The starting design, an antibody Fv, sat across one face of a bacterial YlxP-like protein, with VH mainly against loops and strands and VL against helices and a neighbouring loop. Structures and outcomes alike were computed, so every statement about binding here is a prediction that no experiment has checked.

Target: MKNNTCIIGSLVFEIEIPDAFSLKEKRRVLNSLKTKIKNKFNVSISEIGEKDIWNRSVLAVVTVSDSRNFVDEILQKVVNFFENFAYINILSIREEIL

Starting design: VH: QVQLQQSRAELARPGASVKMSCKASGYTFTDHPYQWVKQRPGQALEWIGYINPRYGLTKNNQKFKDKATLTADKSSSTAYMQLSSLTSDDSAVYYCARFGISNAYWGQGTTLTVSS VL: DIVLTQSPAILSVTPGDSVSLSCRASQSVDKFFHWYQQRSHESPRLLITYGTTLASGIPSRFSGNGSGTDFTLNINSVETEDFGMYFCQQQIFVPVTFGGGTKLEIK

A model of the two together, with the target as the first chain:
Amino acid sequence: MKNNTCIIGSLVFEIEIPDAFSLKEKRRVLNSLKTKIKNKFNVSISEIGEKDIWNRSVLAVVTVSDSRNFVDEILQKVVNFFENFAYINILSIREEIL
Amino acid sequence: QVQLQQSRAELARPGASVKMSCKASGYTFTDHPYQWVKQRPGQALEWIGYINPRYGLTKNNQKFKDKATLTADKSSSTAYMQLSSLTSDDSAVYYCARFGISNAYWGQGTTLTVSS
Amino acid sequence: DIVLTQSPAILSVTPGDSVSLSCRASQSVDKFFHWYQQRSHESPRLLITYGTTLASGIPSRFSGNGSGTDFTLNINSVETEDFGMYFCQQQIFVPVTFGGGTKLEIK
């Protein structure tokens, strides 16, 4: 069996969307965020919790590479992207690198 | 009815500090963040930042990070902005606002004049 | 920072004319884009929200179109109360930014 390096990085964001007063408004915000993240970074992103709450969400982001430094860089860039997205506030972040 | 009532005009000297207020009424204060915007005469609007009173969270324009401090008092339904180390460049009308996904509400503005 | 470029800077028109104001964003803002009117010595007034939606209480002679980077505000048959400044705003990324404005003035 060949010994290939596989580094998996993940982020779990708990966020608030304070001005969302319907699931429609929440979807407008989350769809834009998810689409821009997928277009800008080589990652997978999904809402994994609080789906029925207008002003809250839990989002997971995952990436893979043969380089620990590249995974670290992508995860930091994703965090910066979330911090700069105007309609959301980050309540918590959980990071794992496997 | 949604209203944002701002404090009265201020006159200050260079180097001083001022604290402006924005009192919200007609809705639950903690349901919305409060935005602050600067407008110098004949110039574009500049976003200063916002505060989310539910969690005390802020987002700031880096340009104003050392100039403006945003706070909120839930008990009085009032958002505050303190401007420090005033210079003549700080002379402007300052608005508080609520920028929703589908609406926006603006206070009447507070004029600050900084003169030697 | 996302730069919003408005054109023209000034429109001189006669009441009854129809006009279009342009705003171009330096990168896509999706539909998180708004139009405001500001008359002399007044607070901004929301005209169009979410790119194309007419704000509550705004006359139907106002309309907006566009998505992404190119946005247009249309005023069909300008009335005397419409003269003043018009500016665009994006709210997808911090810092929130505004266009430099278009002055609509009487000819």

Numbering runs sequentially along each chain. Binder residues carry VH or VL, and all others are the target's.

The first variant had threonine in place of VL Ser28, whose backbone bonded to Lys36; tyrosine in place of VL Phe32, which touched Arg28, Val29, Ser32 and Tyr87; and phenylalanine in place of VL Tyr50, beside Arg28. It was predicted to bind far worse than the start. The Lys36 bond and Val29 contact disappeared, so even conservative changes apparently disturbed the fit.

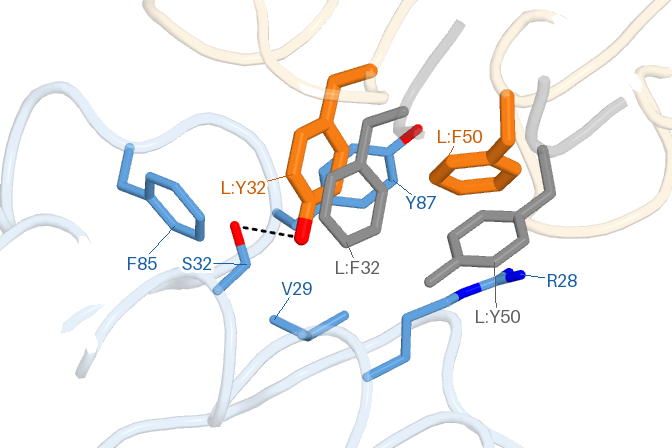
Tyrosine at VL 32 and phenylalanine at VL 50 near Arg28 and Tyr87, with old side chains gray, new ones orange and the target blue. Only one of the repeated predictions is pictured each time, with dashes for its possible hydrogen bonds; some don't hold up in repeat predictions, and the text doesn't count them.

Next came phenylalanine in place of VH Tyr55, against Glu16 and Leu91, and tyrosine in place of VH Ile101, among Asp19, Ala20, Glu25, Val29 and Tyr87. Predicted binding was far worse. The phenylalanine kept its neighbours, but the tyrosine reached only Glu25 and Arg28, perhaps too bulky for the isoleucine's niche.

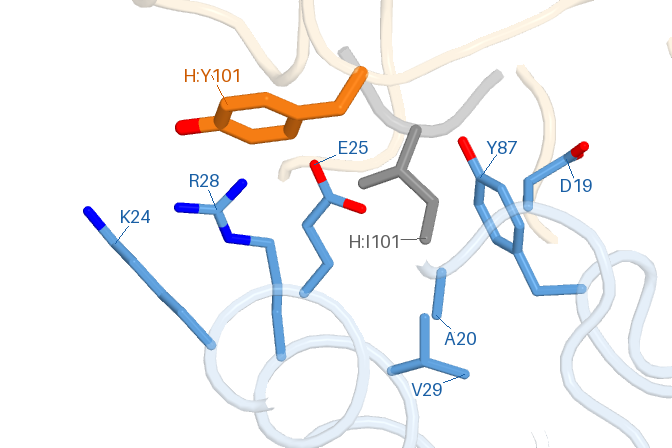
Tyrosine at VH 101 near Glu25, Arg28 and Val29.

Another variant put asparagine in place of VH Tyr50, hydrogen-bonded to Asn89; threonine in place of VL Asp30, bonded to Ser32 and Lys36; and methionine in place of VL Phe32, beside Val29 and Tyr87. Predicted to bind better, it became the current lead. The asparagine made no lasting contact, while the threonine kept the Ser32 bond and nestled against Thr35 and Lys36. The methionine held Val29, Ser32 and Tyr87, and VL His34 gained a bond to Tyr87. Closer packing may have outweighed the lost salt bridge.

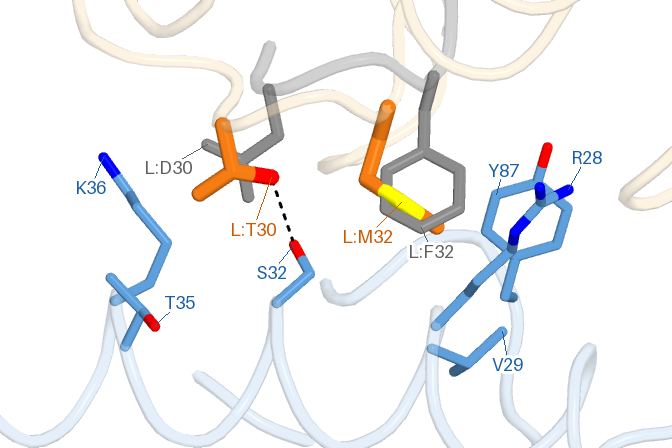
Methionine at VL 32 and threonine at VL 30 near Val29, Ser32 and Lys36.

On that lead, methionine went in place of VH Tyr55, which touched Glu16, Arg56 and Leu91, and aspartate in place of VH Ser102, bonded to Glu25. The pair was predicted to bind worse. The methionine disengaged, and the aspartate paired with Arg28 but probably repelled Glu25.

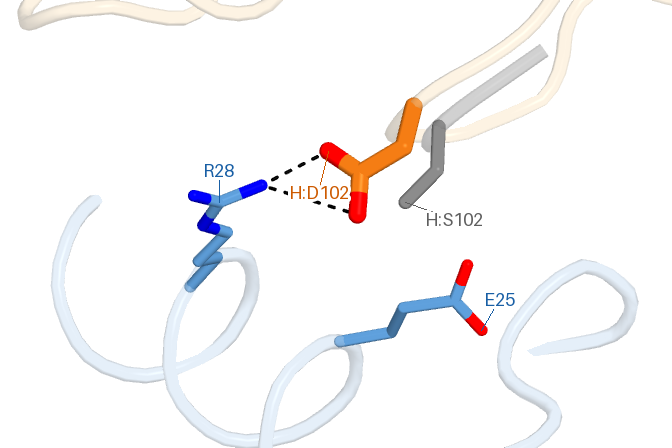
Aspartate at VH 102 with Glu25 and Arg28.

Glycine in place of VH Pro33, against Pro18, accompanied alanine in place of VL Val94, against Asn84 and Ala86. The prediction was for far worse binding. The backbone bond to Asn84 survived, but both smaller residues gave up packing, the likely cost.

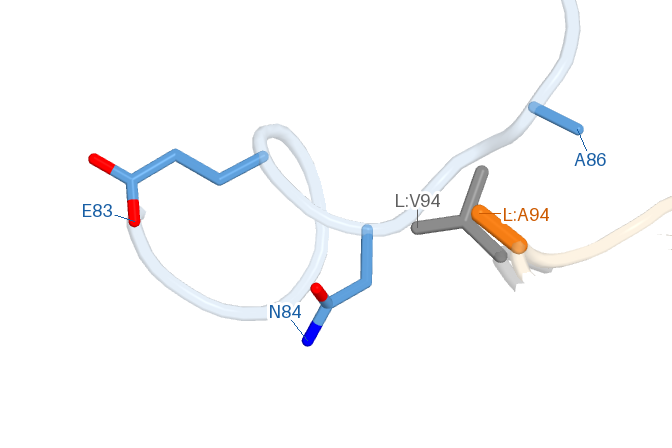
Alanine at VL 94 near Asn84 and Ala86.

Then came alanine in place of VH Arg54, salt-bridged to Glu16; methionine in place of VL Tyr50, beside Arg28; and serine in place of VL Ile92, against Lys36 and Phe85. This variant was predicted to bind far worse. It could not be placed reliably, leaving the cause unresolved.

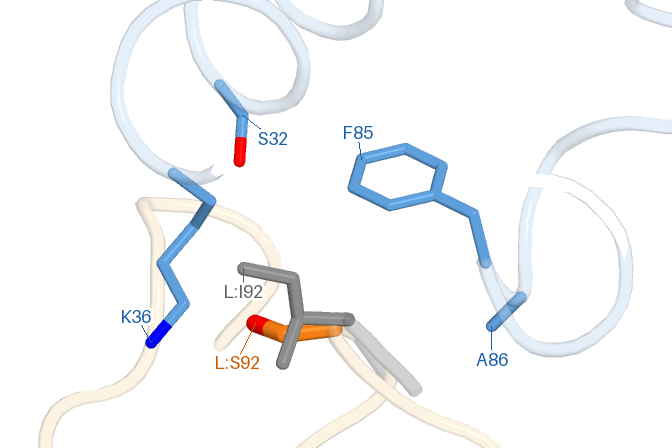
Serine at VL 92 near Lys36 and Phe85, laid onto the lead's pose.

The next had glycine in place of VH Asp31, against Phe21; valine in place of VH Leu57, against Asn89; and tyrosine in place of VL Thr53, which grazed Arg28. Modelled binding was worse. The tyrosine settled against Arg28, apparently too little to offset the contacts both shortened residues lost.

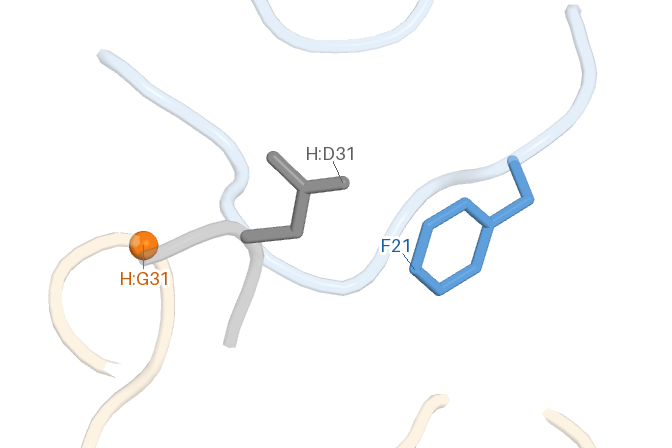
Glycine at VH 31 near Phe21.

Arginine in place of VH His32, which touched Asp19 and Phe21, came with glutamate in place of VL Thr30, against Ser32, Thr35 and Lys36. Together they were predicted to bind far worse. The glutamate formed a salt bridge with Lys36 but left Thr35, and the arginine missed Asp19. Charge pairing seemed a poor substitute for fit here.

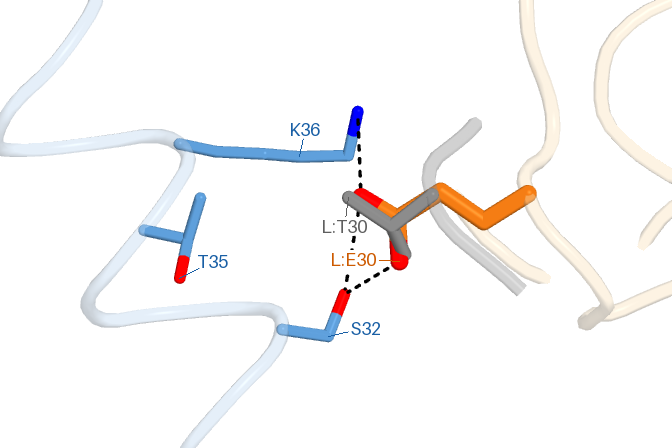
Glutamate at VL 30 with Ser32, Thr35 and Lys36.

Arginine was then tried in place of both VH Pro33, against Pro18, and VH Tyr55, beside Glu16, Arg56 and Leu91. This variant was predicted to bind better and took over as the current lead. VH Arg33 kept Pro18, paired with Asp19 and bonded to the Ala86 backbone. VH Arg55 kept Leu91 and paired with Glu16, despite nearby Arg56. Long side chains probably suited this acidic edge by adding salt bridges while preserving packing, though neither change was tested alone.

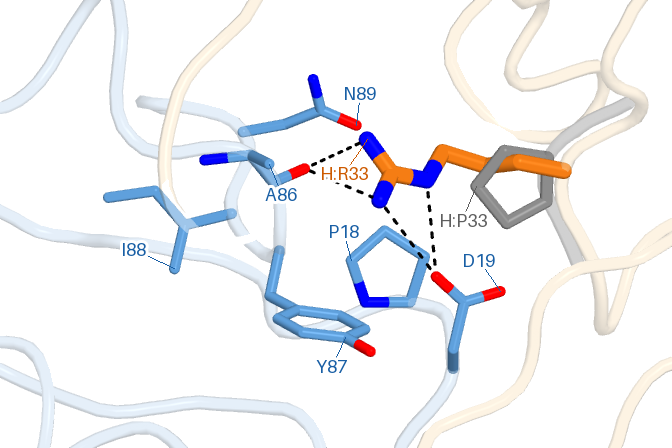
Arginine at VH 33 with Pro18, Asp19 and Ala86.

With both arginines retained, tyrosine went in place of VH Phe99, which skimmed Asp19 and Tyr87, and alanine in place of VL Phe93, against Lys36, Phe81, Asn84 and Phe85. Predicted binding was worse. The tyrosine stayed marginal, and the alanine left the aromatic patch uncovered, the likelier cause.

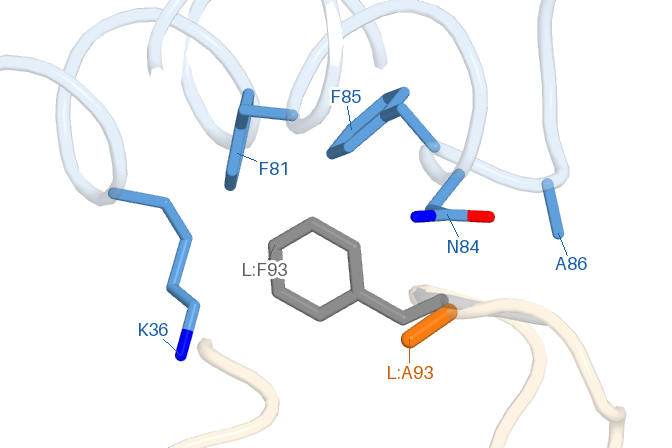
Alanine at VL 93 near Lys36, Phe81 and Phe85.

Tyrosine in place of VL Ser28 and arginine in place of VL Thr30 altered two neighbours of Lys36. The result was predicted to bind far worse. No trustworthy pose emerged, so crowding or repulsion from Lys36 remained guesses.

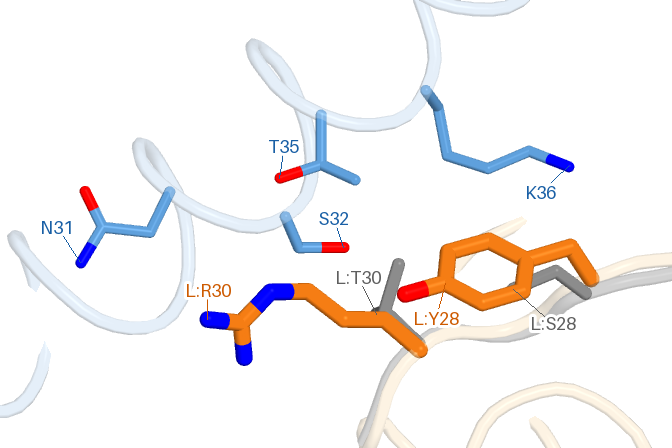
Arginine at VL 30 and tyrosine at VL 28 near Thr35 and Lys36, laid onto the lead's pose.

Serine in place of VH Lys59, bonded to the Glu83 backbone, was paired with tryptophan in place of VL Tyr50, beside Arg28. Far worse binding was predicted. The tryptophan spread onto Val29 and Tyr87, but the serine seemed too short to reach the target, and extra ring contact did not compensate.

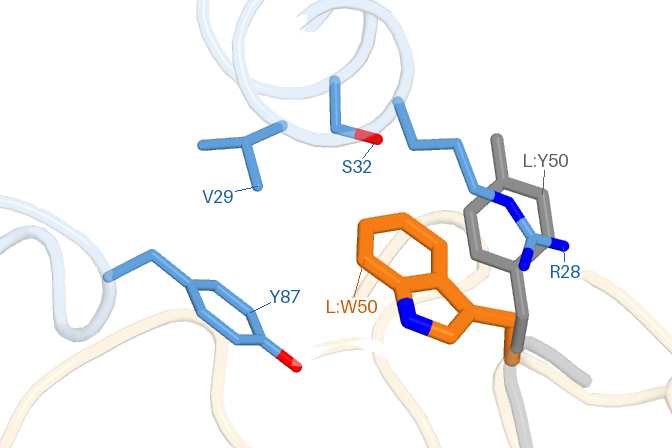
Tryptophan at VL 50 near Arg28, Val29 and Tyr87.

Another combination had glycine in place of VL Ser28, beside Lys36; histidine in place of VL Tyr50, beside Arg28; and valine in place of VL Ile92, against Lys36 and Phe85. It was predicted to bind worse. All three kept their contacts, offering no local explanation, although VH Ser102 lost its bonds to Glu25 and Arg28.

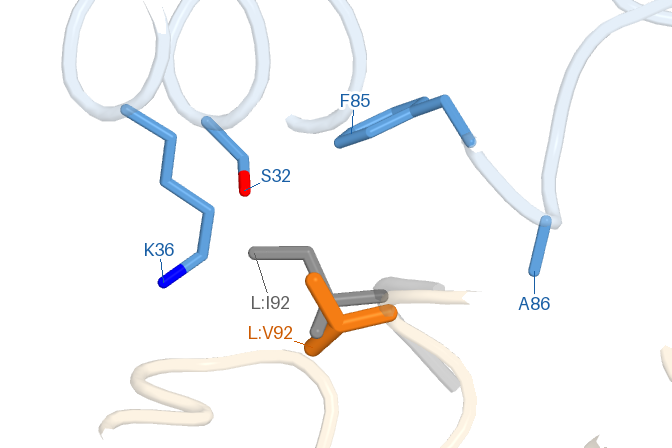
Valine at VL 92 near Lys36 and Phe85.

Isoleucine in place of VH Arg33, the partner of Asp19, came with glutamine in place of VL Ile92, against Lys36 and Phe85. Modelled binding was far worse. The pose was uncertain, though isoleucine could not have kept the salt bridge.

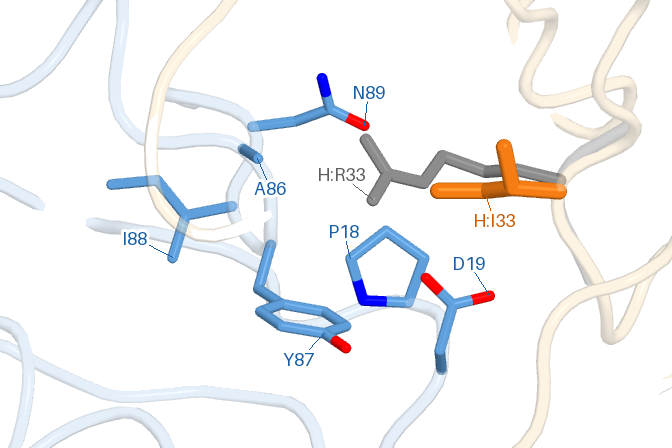
Isoleucine at VH 33 near Pro18 and Asp19, laid onto the lead's pose.

Histidine went in place of VH Ile101, in its niche by Val29 and Tyr87, and glycine in place of VL Tyr50, beside Arg28. These were predicted to bind far worse. Without a dependable pose, lost packing was only a plausible explanation.

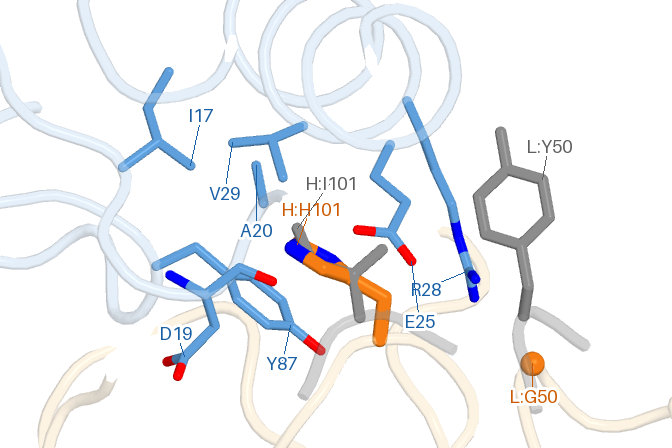
Histidine at VH 101 and glycine at VL 50 near Arg28, Val29 and Tyr87.

Glutamine in place of VL Ile92 was combined with aspartate in place of VL Phe93; both originals touched Lys36 and Phe85. Predicted binding was far worse. The glutamine kept its contacts, while the aspartate traded aromatic packing for a salt bridge with Lys36, which parted from VL Gln27, VL Ser28 and VL Thr30. As with alanine, losing the ring probably mattered.

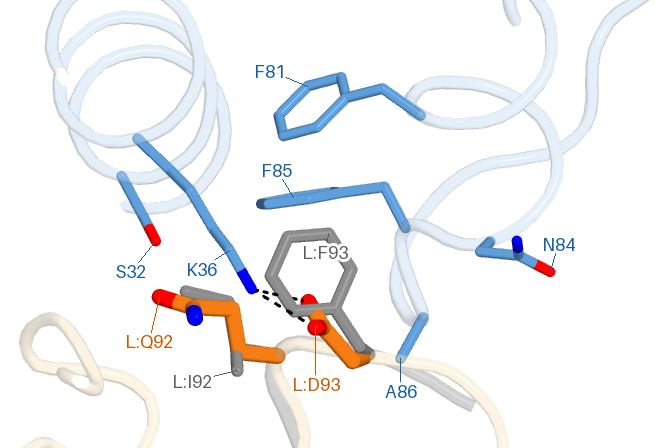
Glutamine at VL 92 and aspartate at VL 93 near Lys36, Phe81 and Phe85.

Valine in place of VH Arg33 and tyrosine in place of VH Arg55 replaced the partners of Asp19 and Glu16. The variant was predicted to bind worse. Both still packed against the target but lacked salt bridges, suggesting that the arginines' charge had helped.

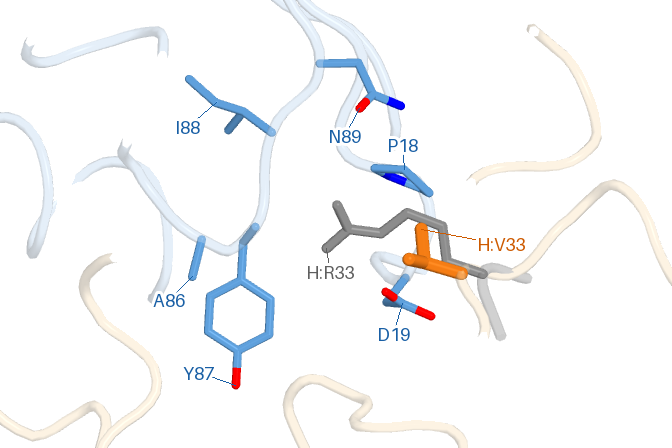
Valine at VH 33 near Pro18 and Asp19.

The best design therefore carried VH Arg33, VH Asn50, VH Arg55, VL Thr30 and VL Met32. It had a confidently modelled interface and was predicted to bind far better than the start.

Final design: VH: QVQLQQSRAELARPGASVKMSCKASGYTFTDHRYQWVKQRPGQALEWIGNINPRRGLTKNNQKFKDKATLTADKSSSTAYMQLSSLTSDDSAVYYCARFGISNAYWGQGTTLTVSS VL: DIVLTQSPAILSVTPGDSVSLSCRASQSVTKMFHWYQQRSHESPRLLITYGTTLASGIPSRFSGNGSGTDFTLNINSVETEDFGMYFCQQQIFVPVTFGGGTKLEIK

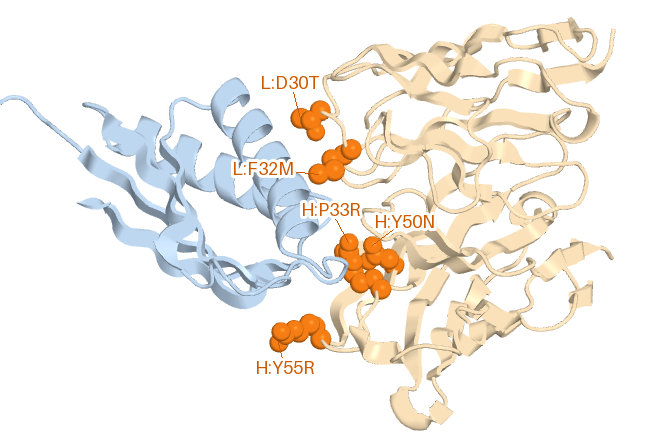
The whole final complex, target pale blue and binder pale orange, with changed side chains as orange spheres.

Although changes always came in groups, the predictions favored a recognisable pattern. Along the acidic edge, they favored arginines at VH 33, 54 and 55 for Asp19 and Glu16, with lysine at VH 59 reaching the Glu83 backbone. Around Val29 and Tyr87, they favored aliphatic packing from isoleucine at VH 101 and methionine at VL 32, flanked by serine at VH 102 and tyrosine at VL 50 against Arg28. Across Lys36 and the stretch from Phe81 to Ala86, they favored threonine at VL 30 and isoleucine, phenylalanine and valine at VL 92 to 94. They weighed against rings at VH 101, an acid beside Glu25, trimming well-packed side chains, and sacrificing packing for a salt bridge to Lys36.